Side-chain replacements in a nanobody directed at a GntR family regulator

The target was a GntR family transcriptional regulator from Propionibacteriales: MSTPAPSDLPALRLDPASALPVAEQIQVQVVDLVTSGVLPPGRRLPPVRTLAATLGVAPGTVAKAYRGLEQEGFVETAGRNGTVVADQRVEATARTRQQLRAVLQPLLDEGMSSAEVLRLVRSVLGG

The starting binder was a nanobody of 113 residues, numbered sequentially rather than by an antibody scheme: DVQLVESGGGLVQPGGSLRLSCAASESIFSFHAMAWYRQGPGEQRELVAVIFSYGYIYYADSVKGRFTISRDNAKNMVYLLMSNLRPEDTAVYYCNRGRLSPWGQGTQVTVSS

In silico complex, binder last:
């Protein structure tokens, strides 16, 4: 017995009076659902038009939110399964690499060699 | 660098109540979600309840109607009121900000006659 695609997401609460655009509200709240574990990896999100109808918003608004979630690595397109929650381990690793680059790049820009940077990192790790 | 300290656990008889507290060492004002998790003997940690910054609350099915999560951003506190406790609620309870912080030591809840 197959379960139909969901028509809604738990915990979504849109505030039309908010200064935050609706697409951003959806995006922020889905990130909270993913990171808290309410939406586990592999969980199917509702199709764009289905969620838009449920929320009473334009389909383009939901599509924009889903694109933002995908660009940030929280969801992915899974062919005929539609949009699913991405593996958080991969996203956490990618985010950590970007944060590390932001710390290290100024050192490289000041002329520190790659070998010197590696030595610094090794010393931070206790080696 | 934010520490979350759980407290309020203890030994209680079935049908009893406990109130767990989660104190943050720093401001939690910017946190979007605060949650309670639990880990029973030999089990994986599981989500119990989440309270989101916009006020919506999620409960695992196993605790709906018995547990109440709340937050007080001004005091940097999150609470879990547990009522009608059952032996299967026995676990170490942890709070976290959507699994984004290191896990604390937790607080032990033991429900036994």
């Amino acid at each position: 017995m197959s379960t139909p695609a969901p028509s809604d997401l738990p915990a979504l609460r849109l505030d039309p009076a908010s200064a935050l655009p609706v697409a951003e509200q959806i995006q922020v709240q889905v990130v909270d659902l993913v990171t808290s574990g309410v939406l586990p990896p592999g969980r199917r999100l509702p199709p764009v038009r289905t969620l838009a109808a449920t929320l009473g918003v334009a389909p383009g608004t939901v599509a924009k939110a889903y694109r933002g979630l995908e660009q940030e690595g929280f969801v992915e397109t899974a062919g005929r399964n539609g949009t699913v929650v991405a593996d958080q381990r991969v996203e956490a690793t990618a985010r950590t690499r970007q944060q590390l680059r932001a710390v290290l790049q100024p050192l490289l820009d000041e002329g520190m060699s790659s070998a010197e940077v590696l030595r610094l990192v090794r010393s931070v790790l206790g080696g | 660098d934010v520490q979350l300290v759980e407290s309020g656990g203890g030994l209680v008889q079935p049908g009893g109540s406990l109130r767990l507290s989660c104190a943050a060492s720093e401001s939690i004002f910017s946190f979007h979600a605060m949650a309670w998790y639990r880990q029973g003997p030999g089990e994986q940690r599981e989500l119990v309840a989440v309270i989101f910054s916009y006020g919506y609350i999620y409960y695992a099915d196993s605790v709906k109607g018995r547990f109440t999560i709340s937050r007080d951003n001004a005091k940097n506190m999150v609470y879990l009121l547990m009522s009608n406790l059952r032996p299967e609620d026995t676990a170490v309870y942890y709070c976290n900000r959507g699994r984004l912080s290191p896990w604390g030591q937790g607080t032990q809840v033991t429900v036994s006659s």

The site centred on a target helix bearing Asp32, Leu33, Val34, Thr35 and Ser36, flanked by loop residues Ala11 and Val38. The nanobody met it with all three binding loops, CDR1, CDR2 and CDR3, and with its framework residues Tyr37 and Leu47. All structures and binding effects described here were computed and would need confirming by experiment. Each variant was made from the parent sequence, meaning the best design up to that point.

The double replacement Y58V/G98K altered Tyr58 in CDR2, which lay against target Val38, and Gly98 in CDR3, which grazed target Thr35 and Ser36. Predicted binding dropped sharply, and the binder could not be placed reliably on the target. Valine may have been too short to reach target Val38, or lysine too large for the space left by glycine, but the two effects could not be separated.

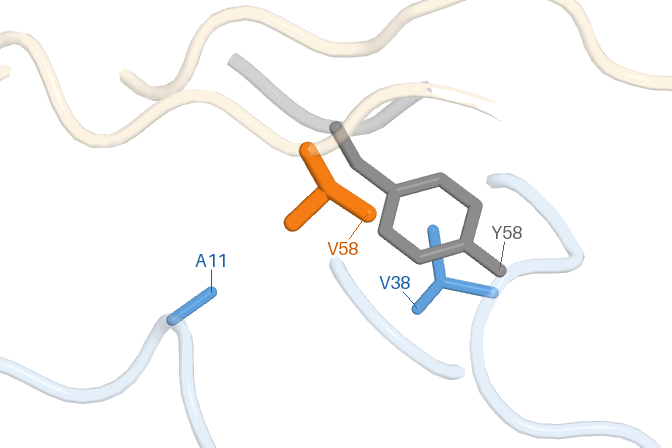
Y58V is shown near target Ala11 and Val38, with the old side chain gray, the new one orange and target residues blue. In every panel, a dashed line is a polar contact in that particular model; the text follows the consensus of the predictions, so the two can differ.

Y56F removed the hydroxyl from a CDR2 tyrosine that rested on target Ala11. The modelled complex appeared about as stable as that of the parent sequence, which was retained. Although the binder shifted, its phenylalanine still met target Ala11, suggesting that the hydroxyl had contributed little.

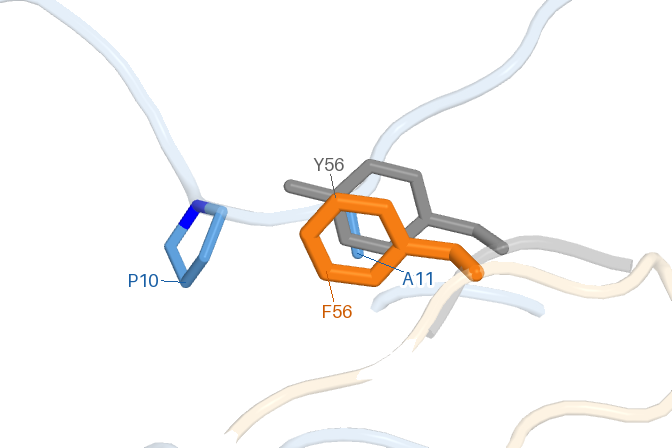
Y56F is shown beside target Pro10 and Ala11.

R99N replaced the CDR3 arginine that hydrogen-bonded to the backbone of target Val34 and Thr35. This variant was predicted to underperform the parent sequence. No dependable bound arrangement emerged, so the cause was uncertain, though asparagine may have been too small to engage this end of the helix.

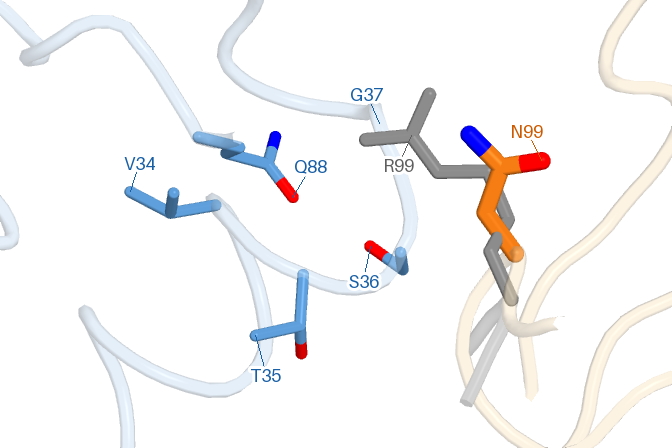
R99N is laid onto the parent pose near target Val34, Thr35 and Ser36.

G98L/R99D changed both Gly98, lightly touching target Thr35 and Ser36, and Arg99, bonded to the target backbone. Computed binding fell steeply, and no convincing pose was found. Leucine could have crowded the helix, while negatively charged aspartate cannot donate side-chain hydrogen bonds to backbone carbonyls as arginine can. Either or both could have been responsible.

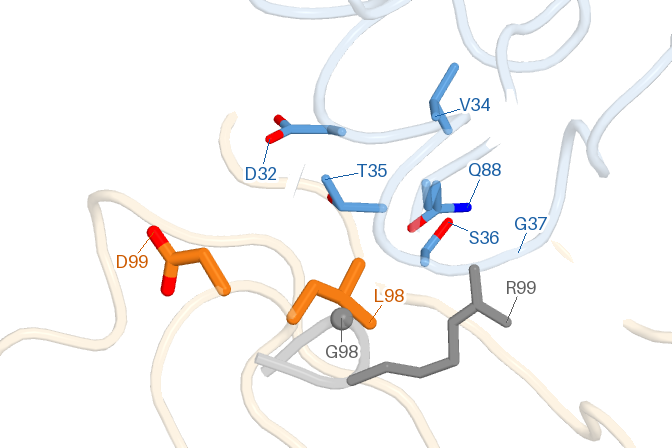
G98L/R99D is laid onto the parent pose near target Asp32, Val34, Thr35 and Ser36.

F52H exchanged the CDR2 phenylalanine that sat against target Ala11, Asp32 and Leu33. The predicted complex appeared far less stable than that of the parent sequence, and its geometry was uncertain. Histidine preserved a ring but made it polar, which probably suited the nonpolar side chains of target Ala11 and Leu33 poorly.

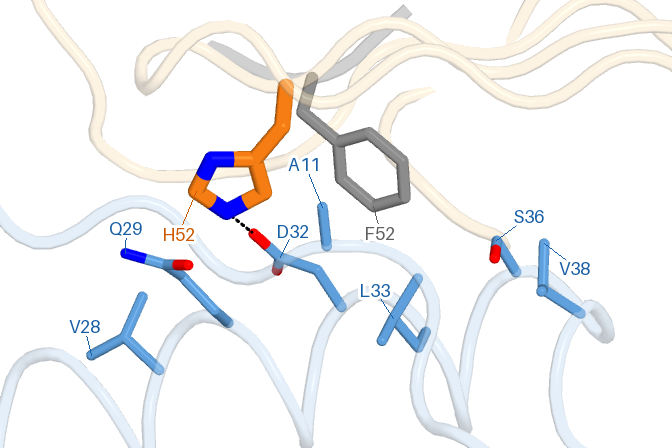
F52H is shown among target Ala11, Asp32 and Leu33.

F52R/R99Y replaced the same phenylalanine, along with the arginine bonded to target Val34 and Thr35. In the prediction, the binder fell far short of the parent sequence and had no well-defined position. Burying a charge beside target Leu33 would plausibly be costly, although the tyrosine may have shared the blame.

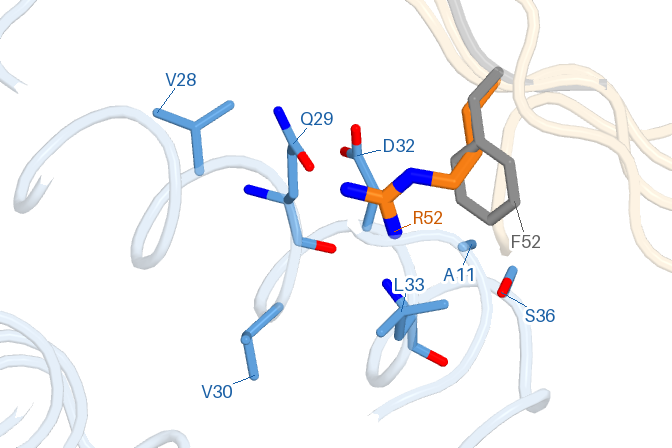
F52R is laid onto the parent pose among target Ala11, Asp32 and Leu33.

Y54N shortened a CDR2 residue that touched target Ala11, Arg13 and Gln29 and hydrogen-bonded to the Ala11 backbone. Predicted binding held steady, and the parent sequence was kept. In a shifted pose, asparagine preserved the backbone bond and formed another with target Gln29, which may have offset the lost ring contacts.

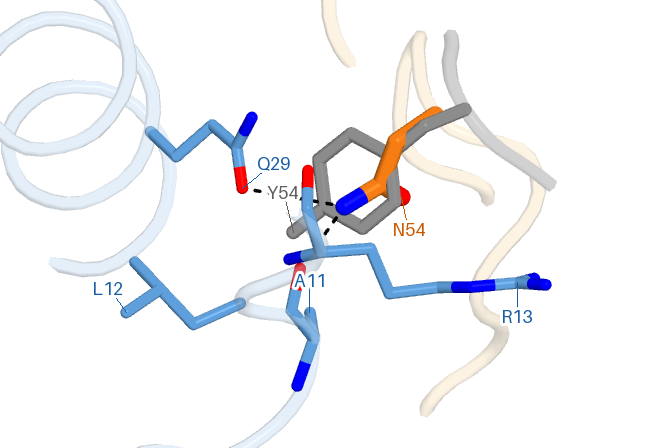
Y54N is shown near target Ala11, Arg13 and Gln29, with the old binder laid onto the new pose.

A33P/F52L combined a change at Ala33 in CDR1, which touched target Asp32, with one at Phe52, which touched target Ala11, Asp32 and Leu33. The modelled complex appeared more stable, and this variant became the parent sequence. The binder settled differently, with Pro33 against target Asp32 and Leu52 against target Leu33, while its Val50 left target Ser36. CDR1 now reached another helical stretch: binder Phe31 touched target Gln105 and bonded through its backbone to target Arg101, and binder His32 bonded to target Gln98. Leucine kept position 52 nonpolar and proline may have stiffened CDR1, but neither was tested alone.

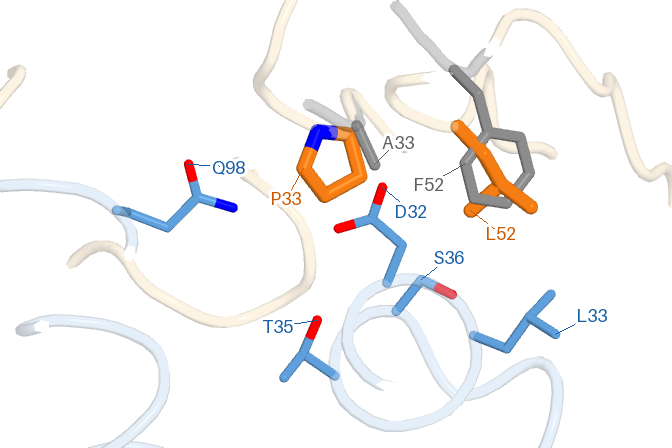
A33P/F52L is shown near target Asp32, Leu33 and Gln98, with the old binder laid onto the new pose.

R99Y, on its own, replaced the arginine that still bonded to the backbone of target Val34 and Thr35. The binder was predicted to underperform the new parent sequence. Tyrosine only brushed target Thr35, Ser36 and Gly37, and the pose moved, separating binder Phe31, His32 and Leu100 from target Gln105, Gln98 and Thr35, respectively. The cost therefore seemed to extend well beyond the replaced residue.

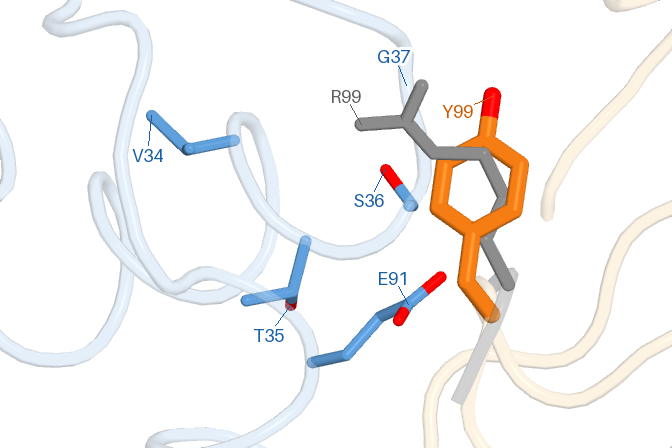
R99Y is shown beside target Val34, Thr35, Ser36 and Gly37.

Y56G removed the CDR2 side chain that now lay against target Pro10 and Ala11. Predicted binding rose, and the replacement was carried forward. Glycine itself scarcely met the target, but binder Leu52 gained contact with target Ala11, and binder Tyr54 traded target Arg13 for Asp15 and Gln25. Removing the ring, which Y56F had preserved, may have given neighbouring residues the room or backbone freedom to fit better.

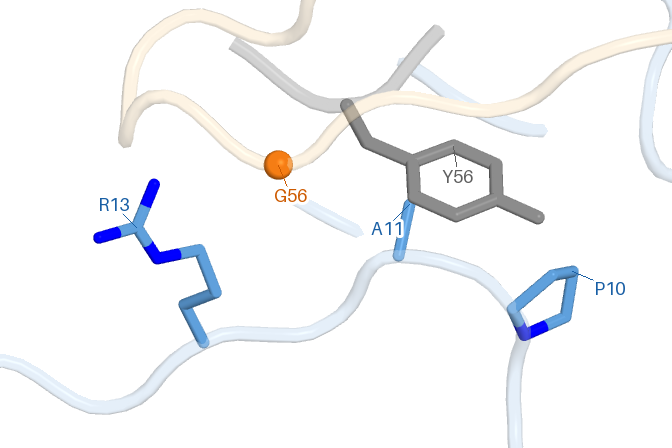
Y56G is shown near target Pro10, Ala11 and Arg13.

G98S added a small polar side chain where Gly98 skimmed target Thr35 and Ser36. The computed complex appeared as stable as that of the parent sequence, and glycine was kept. Serine rested on target Thr35, whose backbone gained a bond to the backbone of binder Arg99. However, Arg99 lost its bond to target Val34, and binder Phe31 lost its bond to target Arg101 and its contact with Gln105. Gains and losses apparently cancelled.

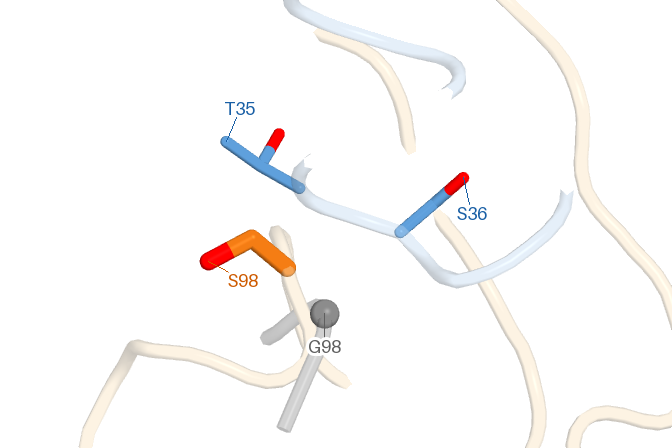
G98S is shown beside target Thr35 and Ser36.

G56A/G98F enlarged two glycines with only marginal contacts, Gly56 near target Ala11 and Arg13 and Gly98 near target Thr35 and Ser36. The binder was predicted to do far worse than the parent sequence, and its placement was unreliable. Crowding at position 98 would fit the results with lysine, leucine and serine, although each large residue had come with a second replacement.

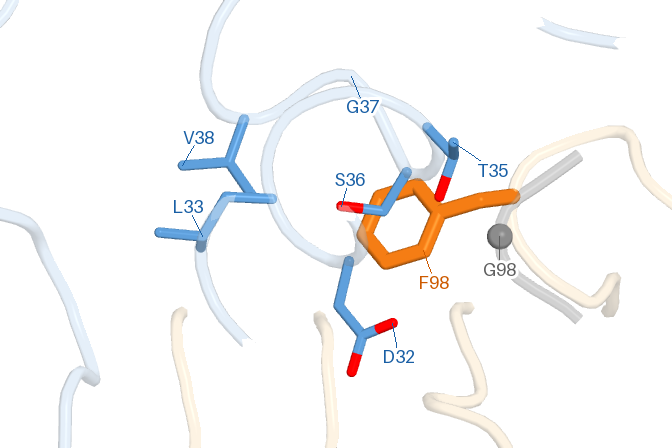
G98F is laid onto the parent pose near target Asp32, Thr35 and Ser36.

R99H replaced an arginine that now leaned on target Ser36 as well as bonding to Val34 and Thr35. Modelled binding was essentially unchanged, so arginine stayed. Histidine made a backbone-to-backbone hydrogen bond with target Thr35, an interaction that needs no particular side chain. The backbone of binder Ser101 also bonded to target Glu91, perhaps helping to offset contacts lost by binder Tyr54 and Leu100.

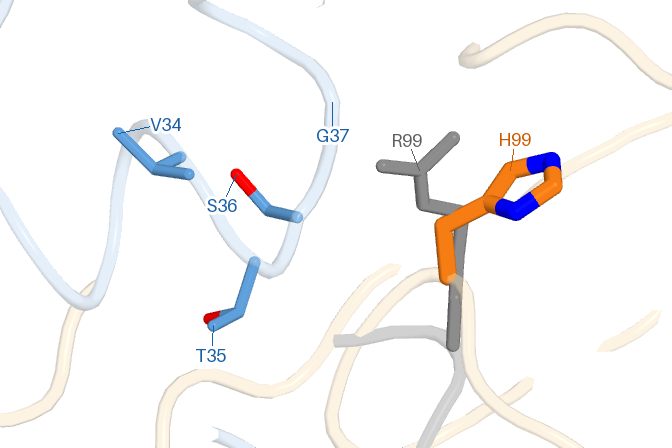
R99H is shown beside target Val34, Thr35 and Ser36.

Y54L put a branched nonpolar side chain in place of the tyrosine lying against target Asp15, Gln25 and Gln29. The predicted complex appeared more stable, and the variant became the parent sequence. Leucine kept the contacts with both glutamines and reached target Val28, although binder Phe31 lost its backbone bond to target Arg101. Nonpolar contact with the valine could explain why leucine helped where asparagine, in an earlier parent, had not.

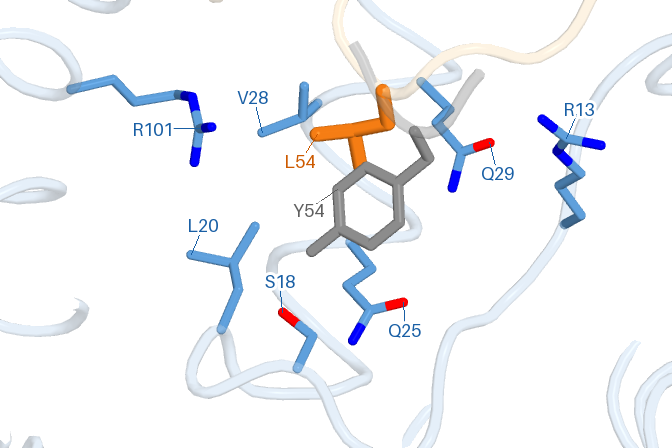
Y54L is shown among target Gln25, Val28 and Gln29.

S101A altered a CDR3 serine that had no persistent contact with the target. The binder matched the parent sequence in the prediction and was not adopted. Alanine likewise made no lasting contact. Elsewhere, binder Val50 met target Ser36, and binder Arg99 exchanged its bonds to target Val34 and Thr35 for a backbone-to-backbone bond with Thr35, apparently an even trade.

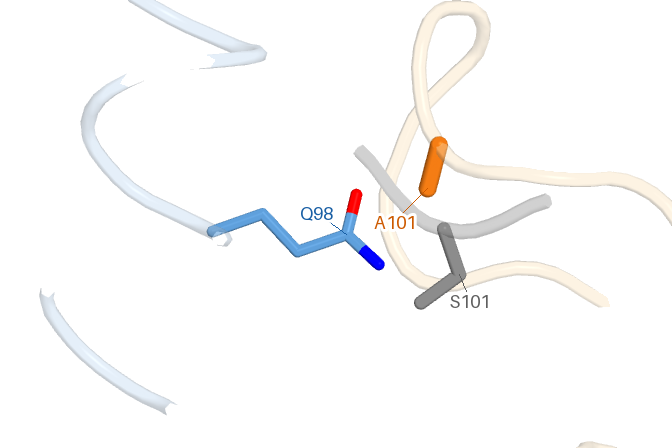
S101A is shown near target Gln98, with the old binder laid onto the new pose.

F29S removed a CDR1 ring that also lacked a regular partner on the target. Computed binding stayed level, and the parent sequence was retained. Serine did not engage the target either, consistent with a position outside the interface.

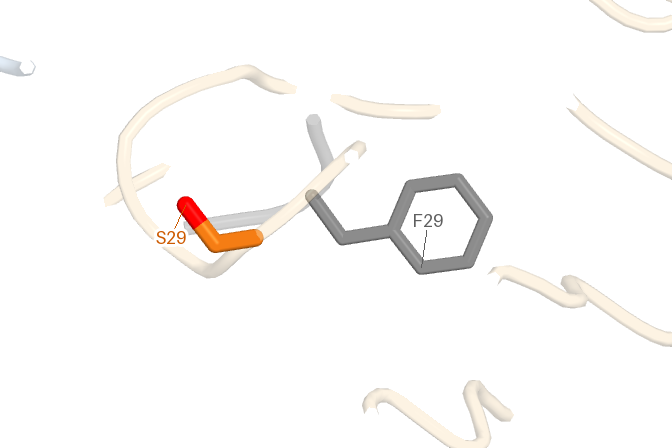
F29S is shown with no target residue close enough to be drawn.

R99K kept the positive charge of the arginine that bonded to target Val34 and Thr35 and touched Ser36. The modelled complex appeared about as stable as before, and the parent sequence stood. Lysine kept the contact with target Ser36 but not the hydrogen bonds, while binder Ser53 gained a bond to target Arg101. The arginine's bonds thus seemed replaceable.

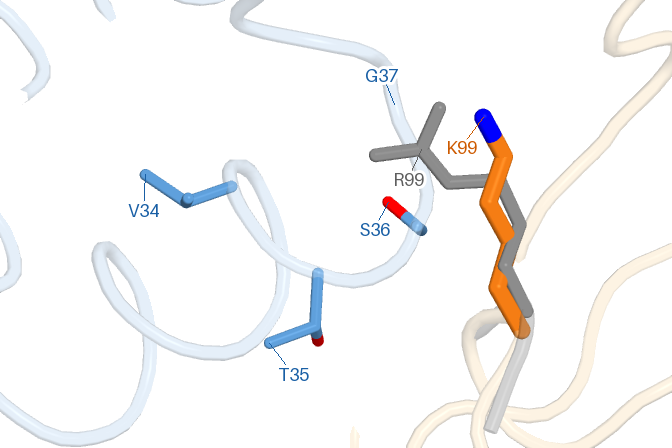
R99K is shown beside target Val34, Thr35 and Ser36.

R99F placed an uncharged ring where arginine met those same target residues. The binder was predicted to match the parent sequence, which was again kept. Phenylalanine bonded through its backbone to target Thr35, and both it and binder Val50 touched target Ser36. Charge therefore seemed unnecessary here. The contacts did not explain why the similar tyrosine had fared worse, though it had been tested in a different parent.

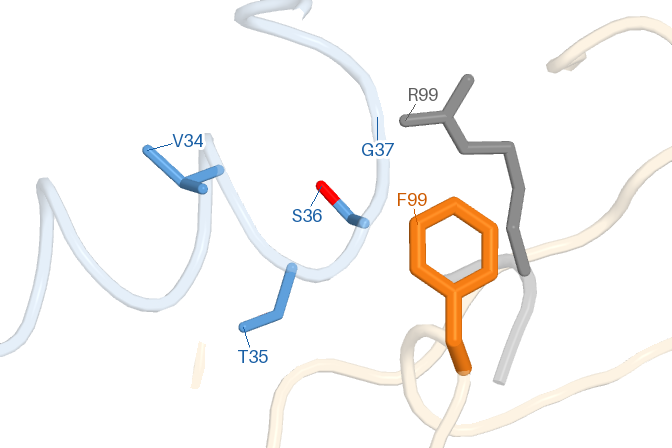
R99F is shown beside target Thr35, Ser36 and Gly37.

Y58D introduced a short acidic side chain in place of the CDR2 tyrosine spanning target Pro10 and Val38. Predicted binding dropped, and tyrosine was retained. Aspartate touched target Pro10 but no longer Val38, and binder Arg99 lost its bonds to target Val34 and Thr35. A small charged group was probably a poor cover for this nonpolar patch.

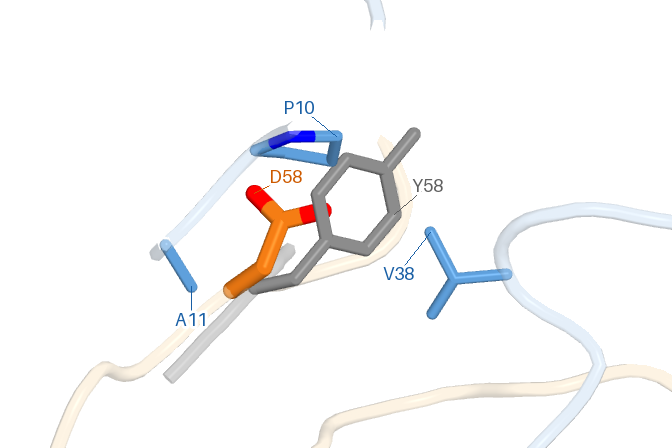
Y58D is shown near target Pro10, Ala11 and Val38.

The best design overall carried A33P/F52L/Y54L/Y56G and was predicted to bind far better than the starting nanobody, with a confidently modelled interface: DVQLVESGGGLVQPGGSLRLSCAASESIFSFHPMAWYRQGPGEQRELVAVILSLGGIYYADSVKGRFTISRDNAKNMVYLLMSNLRPEDTAVYYCNRGRLSPWGQGTQVTVSS

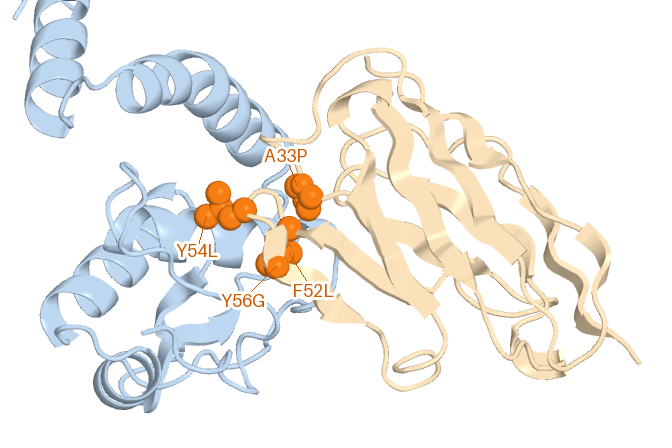
The whole complex is shown with the target pale blue, the binder pale orange and the side chains changed by A33P/F52L/Y54L/Y56G as orange spheres.

Taken together, the predictions favored a binder with compact nonpolar side chains in CDR2: Leu52 against target Ala11, Asp32 and Leu33, and Leu54 against target Gln25, Val28 and Gln29. The benefit of Leu52 was seen only together with Pro33, which rested on target Asp32. Binder position 56 did best as glycine, whereas position 58 favored its tyrosine across target Pro10 and Val38.

Around this core, binder His32, Tyr37, Ser53 and Gly55 hydrogen-bonded to target Gln98, Ser36, Asp32 and Arg13, respectively. Binder Leu47 covered target Val38, while Phe31 and Leu100 lay along the target's helical stretch from Glu91 to Gln105. None of these supporting positions was varied. Binder position 99 accepted arginine, lysine, histidine or phenylalanine, and positions 29 and 101 were indifferent to the replacements tried. The predictions argued against a polar residue at 52, aspartate at 58, asparagine or tyrosine at 99 and, on the evidence of paired replacements only, a bulky side chain at 98.